Mutating a minibinder against a Flavobacteriales cupin

An arginine projects from a loop at one edge of the binding site on this target, a cupin domain-containing protein from Flavobacteriales. Beside it lie strands bearing aromatic and branched hydrophobic side chains. The binder is an 87-residue minibinder. All structures and outcomes here come from computer prediction rather than measurement, and real binding may differ.

Target sequence: MKVETINTAGNWSVHWTESLKKAIQLGVNSHKIGQQLLLENKRVKIWHIELEPGKTLPFHKHDKPYFYVCHTRGSSRSYFSNGAVIETSYEPNDIKYFNNLNTKNFFIHNLENIGTTTLHFTTVEFTE

Starting binder sequence: MVKTEKAKNEVKPIKIEGAKKKKVRVITDDGIELKAKYDDDNYDEKRGIFFTLKDGDTMKLKLEYDRDKKTGKVKQTNTLTEREKEN

Predicted complex (target, then binder):
Amino acid sequence: MKVETINTAGNWSVHWTESLKKAIQLGVNSHKIGQQLLLENKRVKIWHIELEPGKTLPFHKHDKPYFYVCHTRGSSRSYFSNGAVIETSYEPNDIKYFNNLNTKNFFIHNLENIGTTTLHFTTVEFTE
Amino acid sequence: MVKTEKAKNEVKPIKIEGAKKKKVRVITDDGIELKAKYDDDNYDEKRGIFFTLKDGDTMKLKLEYDRDKKTGKVKQTNTLTEREKEN
């Protein structure tokens, strides 16, 4: 996994359009951190993401610890509610974990497939 | 105790070429274990995701893919098995 910061937090100029800034507002109340909820119990939610080239997972909020597994080689771009823009290159079985998330320490982002392959993720959200 | 939950979903076909790491294991700074593996011998893949919870319980997620040769549609069977830590 290779992670590159394309735009630093707080810089709202070149990479941000008005439509992207407006789209963040759609994510304020969205807890759909994946496209399809596969399984849920009192301890976890397990999501599937399946993103064709050029498609975008809409803005959503992460306010709980989670991890994902990328099942495919590919690349993504994410716009963050703090103004950061991050591009990621994935290898199969890449794992990323996000801790220290709660209702007072959260982020809102989207996920765009900027590569030529379909991206497949399994995302596990710790809900307890 | 062992608890098992199952679900089936239609998904798009998944294809992996030239995977260099069949297994990946991460021990996080806050002490949980995350593990992912897949069988790259099949286009219709079986995958395992294993993780611990902070109380020492473990979960195994098995992902199994079944392609309908007539329609080309893929069904993903997801099996989540939770195992409580023994006292």

Each step mutates the reference, meaning the best design so far, and is compared with it. The starting binder is the first reference.

Step 1. With Y38R/D40N/F50S, predicted binding is greatly weakened relative to the reference. Binder Y38, on strand 3, rests against target N93, which arginine only grazes. Positions 40 and 50 have no steady target contact before or after. The binder shifts, losing its backbone hydrogen bond from K22 to target N93 and bringing its K3 near the like charge of target R43. The mutations are discarded.

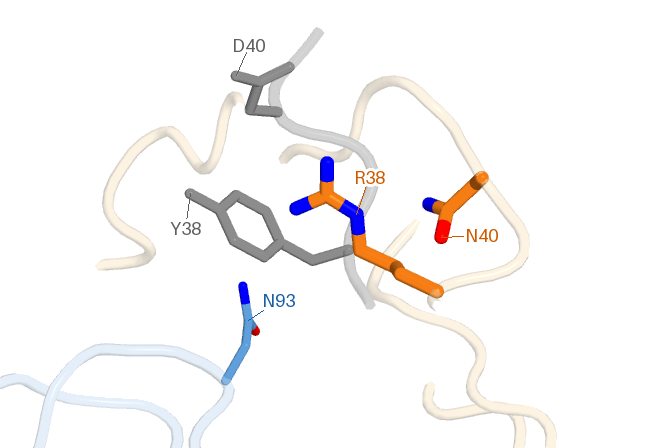
Y38R and D40N near target N93, with the old binder laid onto the new pose, old side chains in gray, new ones in orange and target residues in blue. Dashes in these pictures mark polar contacts in a single prediction; the text counts only contacts that most of the models share.

Step 2. Against the reference, the L80M variant loses heavily on predicted affinity. Binder L80, on strand 6, lies against target I46, whereas the methionine variant cannot be placed reliably on the target. Both side chains are hydrophobic, so leucine's branched shape may matter, although this small contact hardly explains so large a loss.

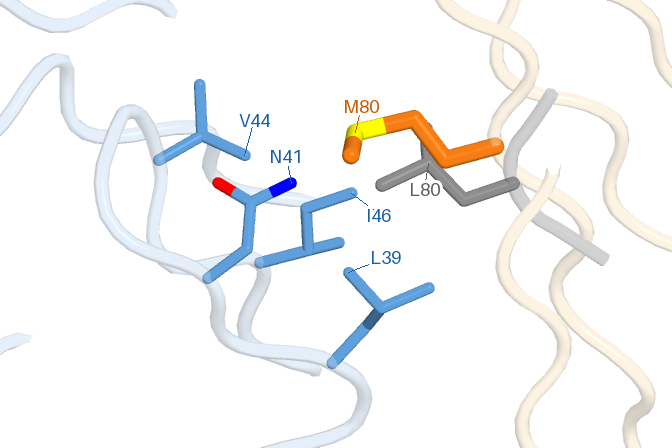
L80M with target L39, N41, V44 and I46.

Step 3. The consequence of F51Q is a sharp fall in predicted binding. Binder F51, on strand 4, sits among target V44, F67, V124 and F126, and with glutamine the binding mode becomes uncertain. A polar amide is presumably a poor substitute for a flat, nonpolar ring in this hydrophobic patch.

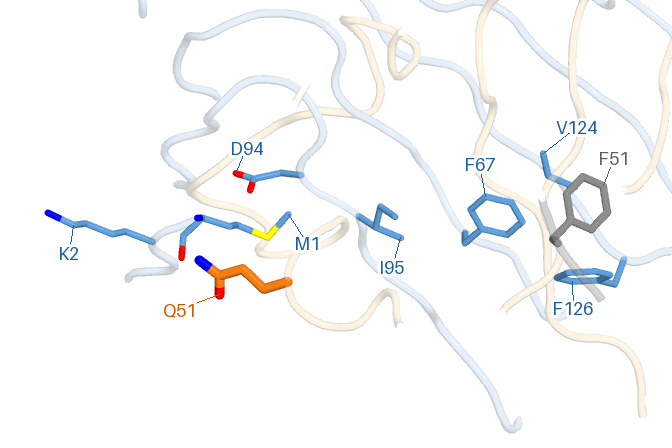
F51Q, laid onto the reference pose, with target residues including F67, V124 and F126.

Step 4. Carrying A7G/D55E/N78D, the binder is probably far weaker than the reference. Binder A7 touches target L39, N78 touches target L38 and L39, and D55 forms a salt bridge with target R43. No dependable complex emerges for the variant. Removing a methyl group and placing a charge beside leucines could both be costly, but their effects cannot be separated.

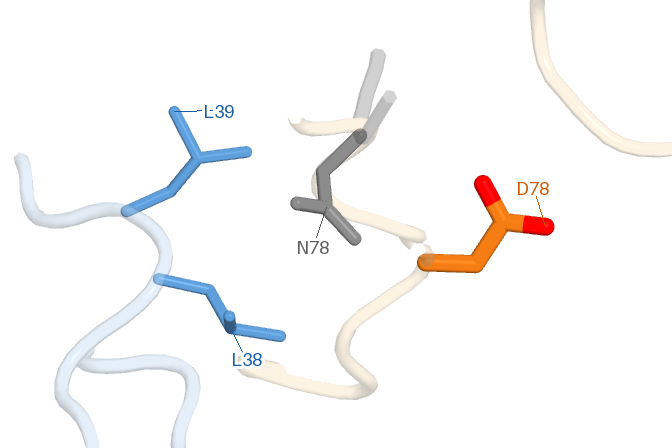
N78D, laid onto the reference pose, with target L38 and L39.

Step 5. For E5F, the computed result is a large loss of binding relative to the reference. Binder E5, on strand 1, only brushes target L39, E40 and N41, yet phenylalanine leaves the binder without a clear position. Such faint contacts do not explain the outcome.

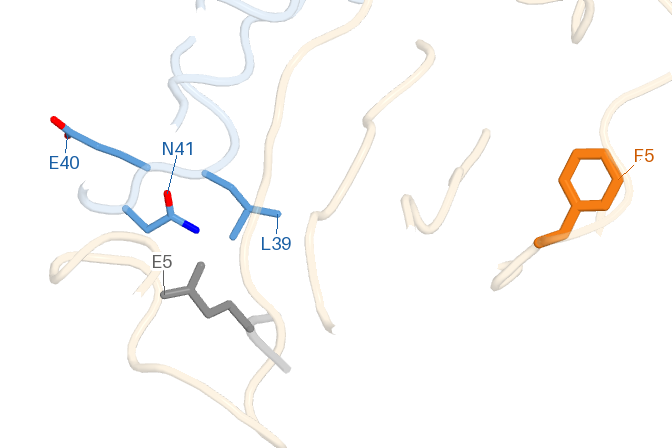
E5F, laid onto the reference pose, with target L39, E40 and N41.

Step 6. E5R/L63V/Q76E is expected to reduce binding severely. All the original residues are marginal to the interface: binder E5 is near target E40, L63 near target H71 and T122, and Q76 near target L38 and H48. Arginine might seem a natural partner for E40, but no credible arrangement is found, and the cause remains unclear.

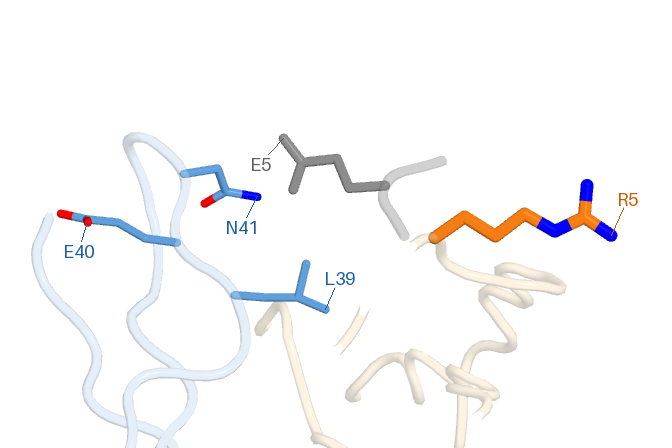
E5R, laid onto the reference pose, with target L39, E40 and N41.

Step 7. With V11N/L34F/F51Q, predicted binding is much weakened. Binder V11 skims the target around H48, while L34, on strand 3, nestles against target F67, I95 and Y97. The variant has no reliable binding mode. Since F51Q does comparable damage alone, little can be learned about the other mutations.

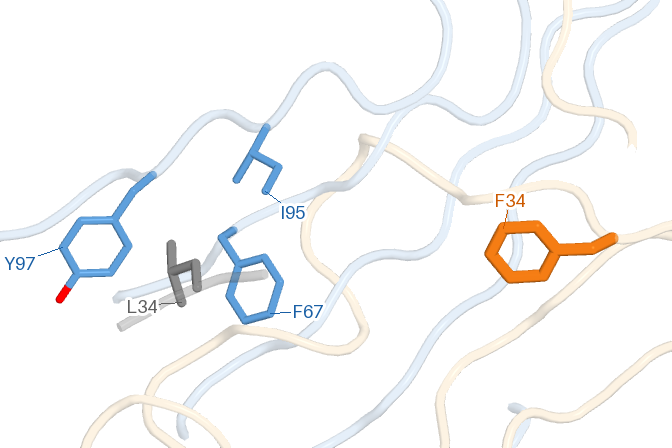
L34F, laid onto the reference pose, with target F67, I95 and Y97.

Step 8. Against the reference, the R47T variant loses badly on predicted affinity. Binder R47, on strand 4, lies along target H71 and hydrogen bonds to it. The much shorter threonine scarcely reaches that histidine, suggesting that this version of the binder depends on arginine's reach.

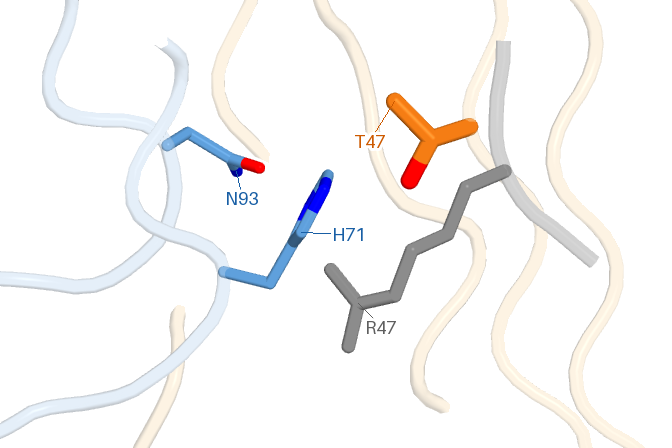
R47T with target H71 and N93.

Step 9. The consequence of N9Q/I16A/F51V is far worse modelled binding. Binder N9 hydrogen bonds to target Q36, and I16 lightly touches target H71 and T72. The variant's placement is uncertain. Valine retains the hydrophobicity of binder F51 but may be too small to span target F67, V124 and F126, though the accompanying mutations could also be responsible.

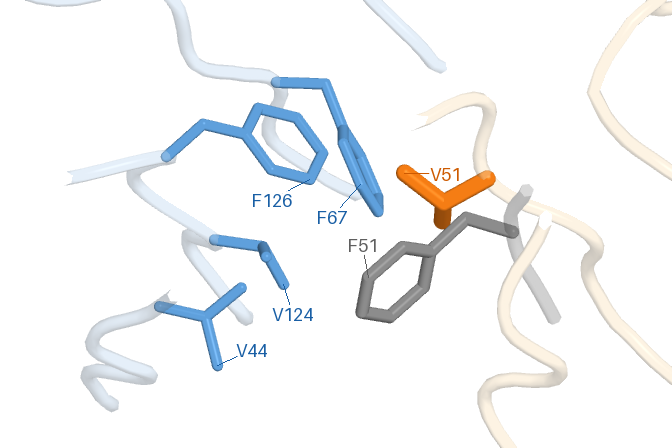
F51V with target V44, F67, V124 and F126.

Step 10. Carrying K12W, the binder is probably much weaker than the reference. Binder K12, in a loop, lies against target E50, hydrogen bonds to it through the backbone, and forms a salt bridge with target E52. Tryptophan yields no trustworthy complex. A bulky, neutral ring plausibly fits poorly where a slender cation meets these acids.

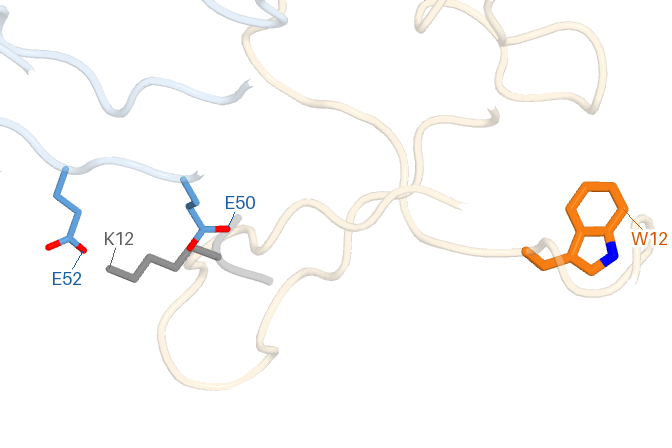
K12W, laid onto the reference pose, with target E50 and E52.

Step 11. For E5G/K12S/I49S, the computed result is a steep loss of binding. Binder I49, on strand 4, covers target F67, V69 and T122. The serines remove this hydrophobic bulk and the charge facing target E52, while glycine may loosen strand 1. Any of these could explain why the variant finds no settled position.

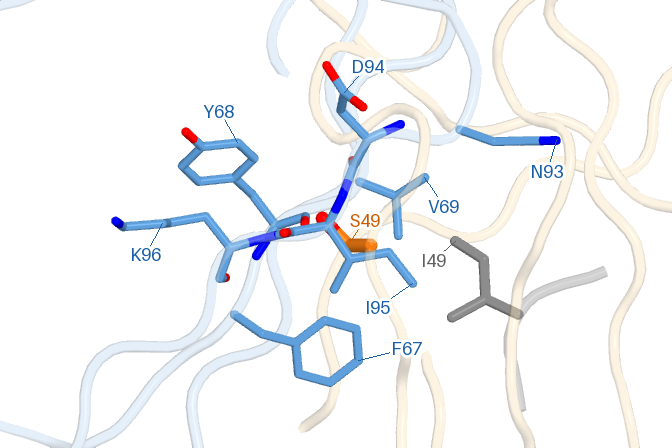
I49S, laid onto the reference pose, with target residues including F67, V69 and I95.

Step 12. K12R is expected to reduce binding greatly. Arginine preserves the positive charge that the binder presents to target E50 and E52, yet the complex is no longer modelled with confidence. Charge alone therefore seems insufficient, and lysine's compact tip may matter too.

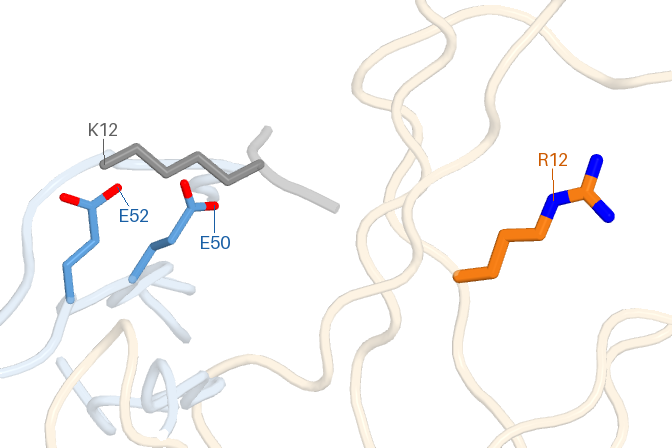
K12R, laid onto the reference pose, with target E50 and E52.

Step 13. With L34I, predicted binding is improved relative to the reference. Isoleucine meets the same target residues as leucine: F67, I95 and Y97. Some packing elsewhere is lost, including binder L61 against target I46, so the contacts do not explain the gain. Isoleucine branches close to the backbone, which generally suits strands and may steady strand 3. This variant becomes the reference.

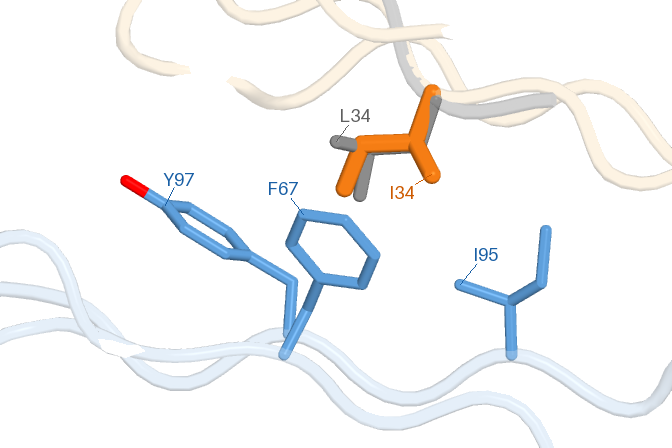
L34I with target F67, I95 and Y97.

Step 14. Against the new reference, the F51Y variant loses heavily on predicted affinity. Tyrosine adds only a hydroxyl to the binder ring that sits among target V44, F67, V124 and F126, but the binding mode becomes uncertain. Taken with F51Q, this suggests that the patch accommodates polar groups poorly.

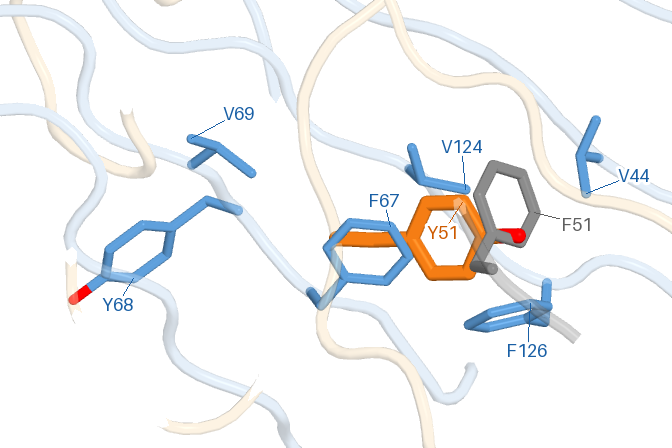
F51Y, laid onto the reference pose, with target residues including V44, F67, V124 and F126.

Step 15. The consequence of E17I/K35G/A36L is a large drop in predicted binding. In the reference, binder E17 forms a salt bridge with target R73, K35 grazes target I95, and A36 fits against target V69 and I95. The variant cannot be positioned reliably. The lost charge pair, a glycine within strand 3 and crowding by leucine are all possible causes.

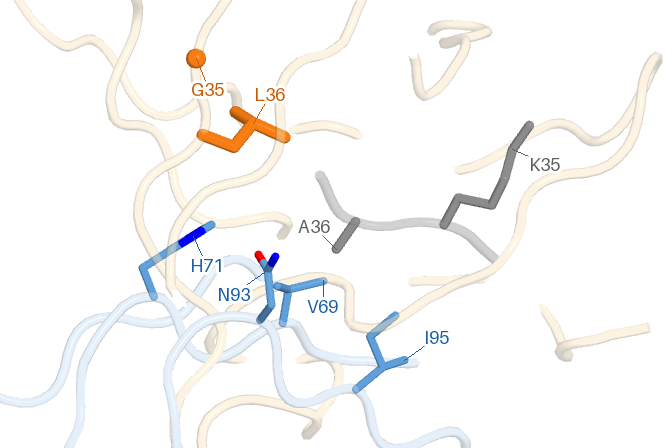
A36L and K35G, laid onto the reference pose, with target V69, H71, N93 and I95.

Step 16. Carrying I49L/Y65H/L80Y, the binder is probably far weaker than the reference. Leucine at binder position 49 keeps target V69 but gives up F67 and T122. Tyrosine at 80 presses more closely on target L39, V44 and I46, while position 65 still makes no steady contact. Binder K12 also loses its backbone hydrogen bond to target E50. The added peripheral packing apparently cannot offset these losses.

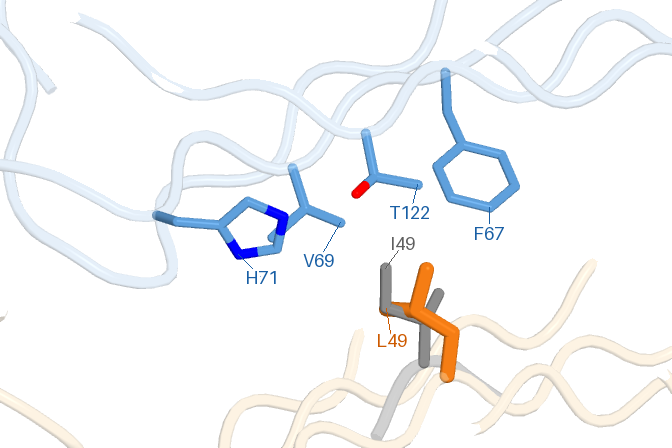
I49L with target F67, V69, H71 and T122.

Step 17. For I16A/D57E/E82D, the computed result is a major loss of binding. Binder position 16 remains marginal, and glutamate at 57 keeps the salt bridge to target R43. The shorter aspartate at 82 loses its own bridge to R43 and merely brushes target N41. Insufficient reach is a plausible explanation, although no variant isolates it.

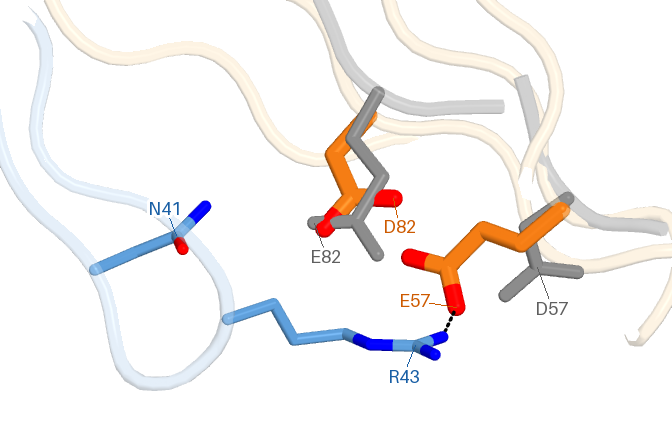
D57E and E82D with target N41 and R43.

Step 18. E5Y/D44L/G48E is expected to improve binding. Tyrosine at binder position 5 settles against target N41, and leucine in the loop at 44 reaches target H71, which aspartate did not engage. Position 48 has no steady contact either way. Binder V11 and I14 gain packing against target H48 and H71, respectively, while backbone hydrogen bonds to target N93 disappear. Broader packing may explain the gain, but credit belongs to the set, especially as E5F alone fared poorly. This variant becomes the reference.

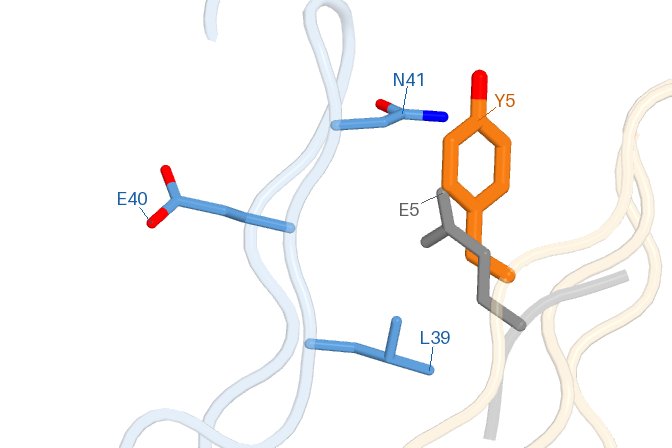
E5Y with target L39, E40 and N41.

Step 19. With K6I/R47T/R83K, predicted binding is essentially unchanged. Binder position 6 still grazes target L39, and 83 has no steady contact. Threonine at 47 touches target H71 but loses arginine's hydrogen bonds to H71 and N93 and its contact with V69. The contrast with step 8 suggests that context matters, perhaps because binder L44 and I14 now also support H71. The reference is retained.

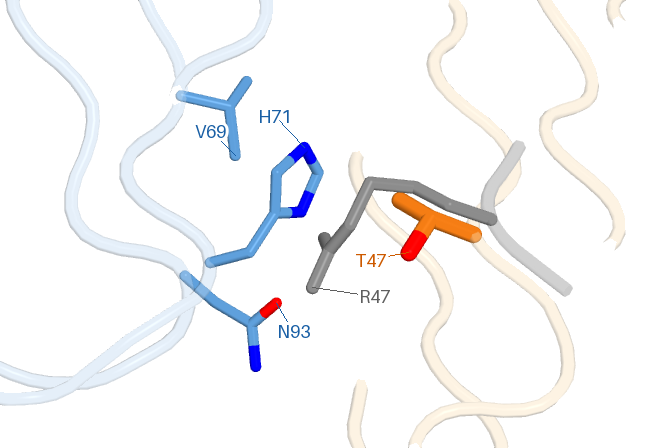
R47T with target V69, H71 and N93.

The best design is E5Y/L34I/D44L/G48E. Its interface is modelled with confidence, and it is predicted to bind far better than the starting binder.

Final binder sequence: MVKTYKAKNEVKPIKIEGAKKKKVRVITDDGIEIKAKYDDDNYLEKREIFFTLKDGDTMKLKLEYDRDKKTGKVKQTNTLTEREKEN

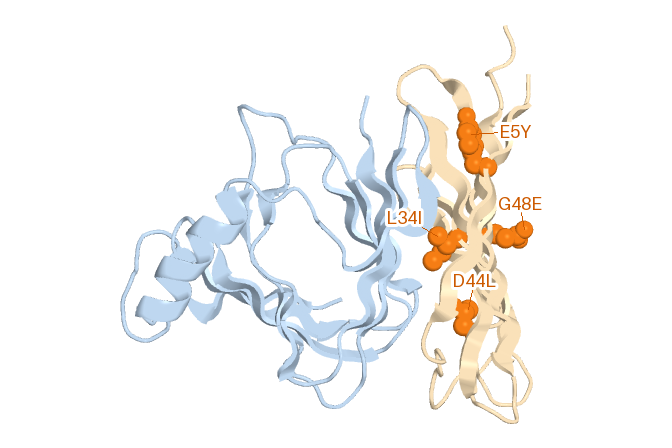
The final complex, with the target in pale blue, the binder in pale orange and the mutated side chains as orange spheres.

The predictions favor a hydrophobic center on the binder. Position 51 calls for phenylalanine against target F67, V124 and F126. Isoleucine suits 49, against target F67 and V69, and also 34, which in the final model meets target V69, N93 and I95 while binder I32 covers target F67, I95 and Y97. At the edges, the favored design pairs binder D55, D57 and E82 with target R43, and binder K12 with target E50 and E52. Target H71 is supported by binder I14, L44 and R47, and the arginine appears less important once the others are in contact. Tyrosine at binder position 5 is supported only together with L44 and E48.

The predictions argue against polar groups at binder position 51, against replacing K12 even with arginine, and against methionine at 80. More tentatively, they discourage shortening E82 or altering I49. For this target, shape and reach appear to matter as much as chemical class.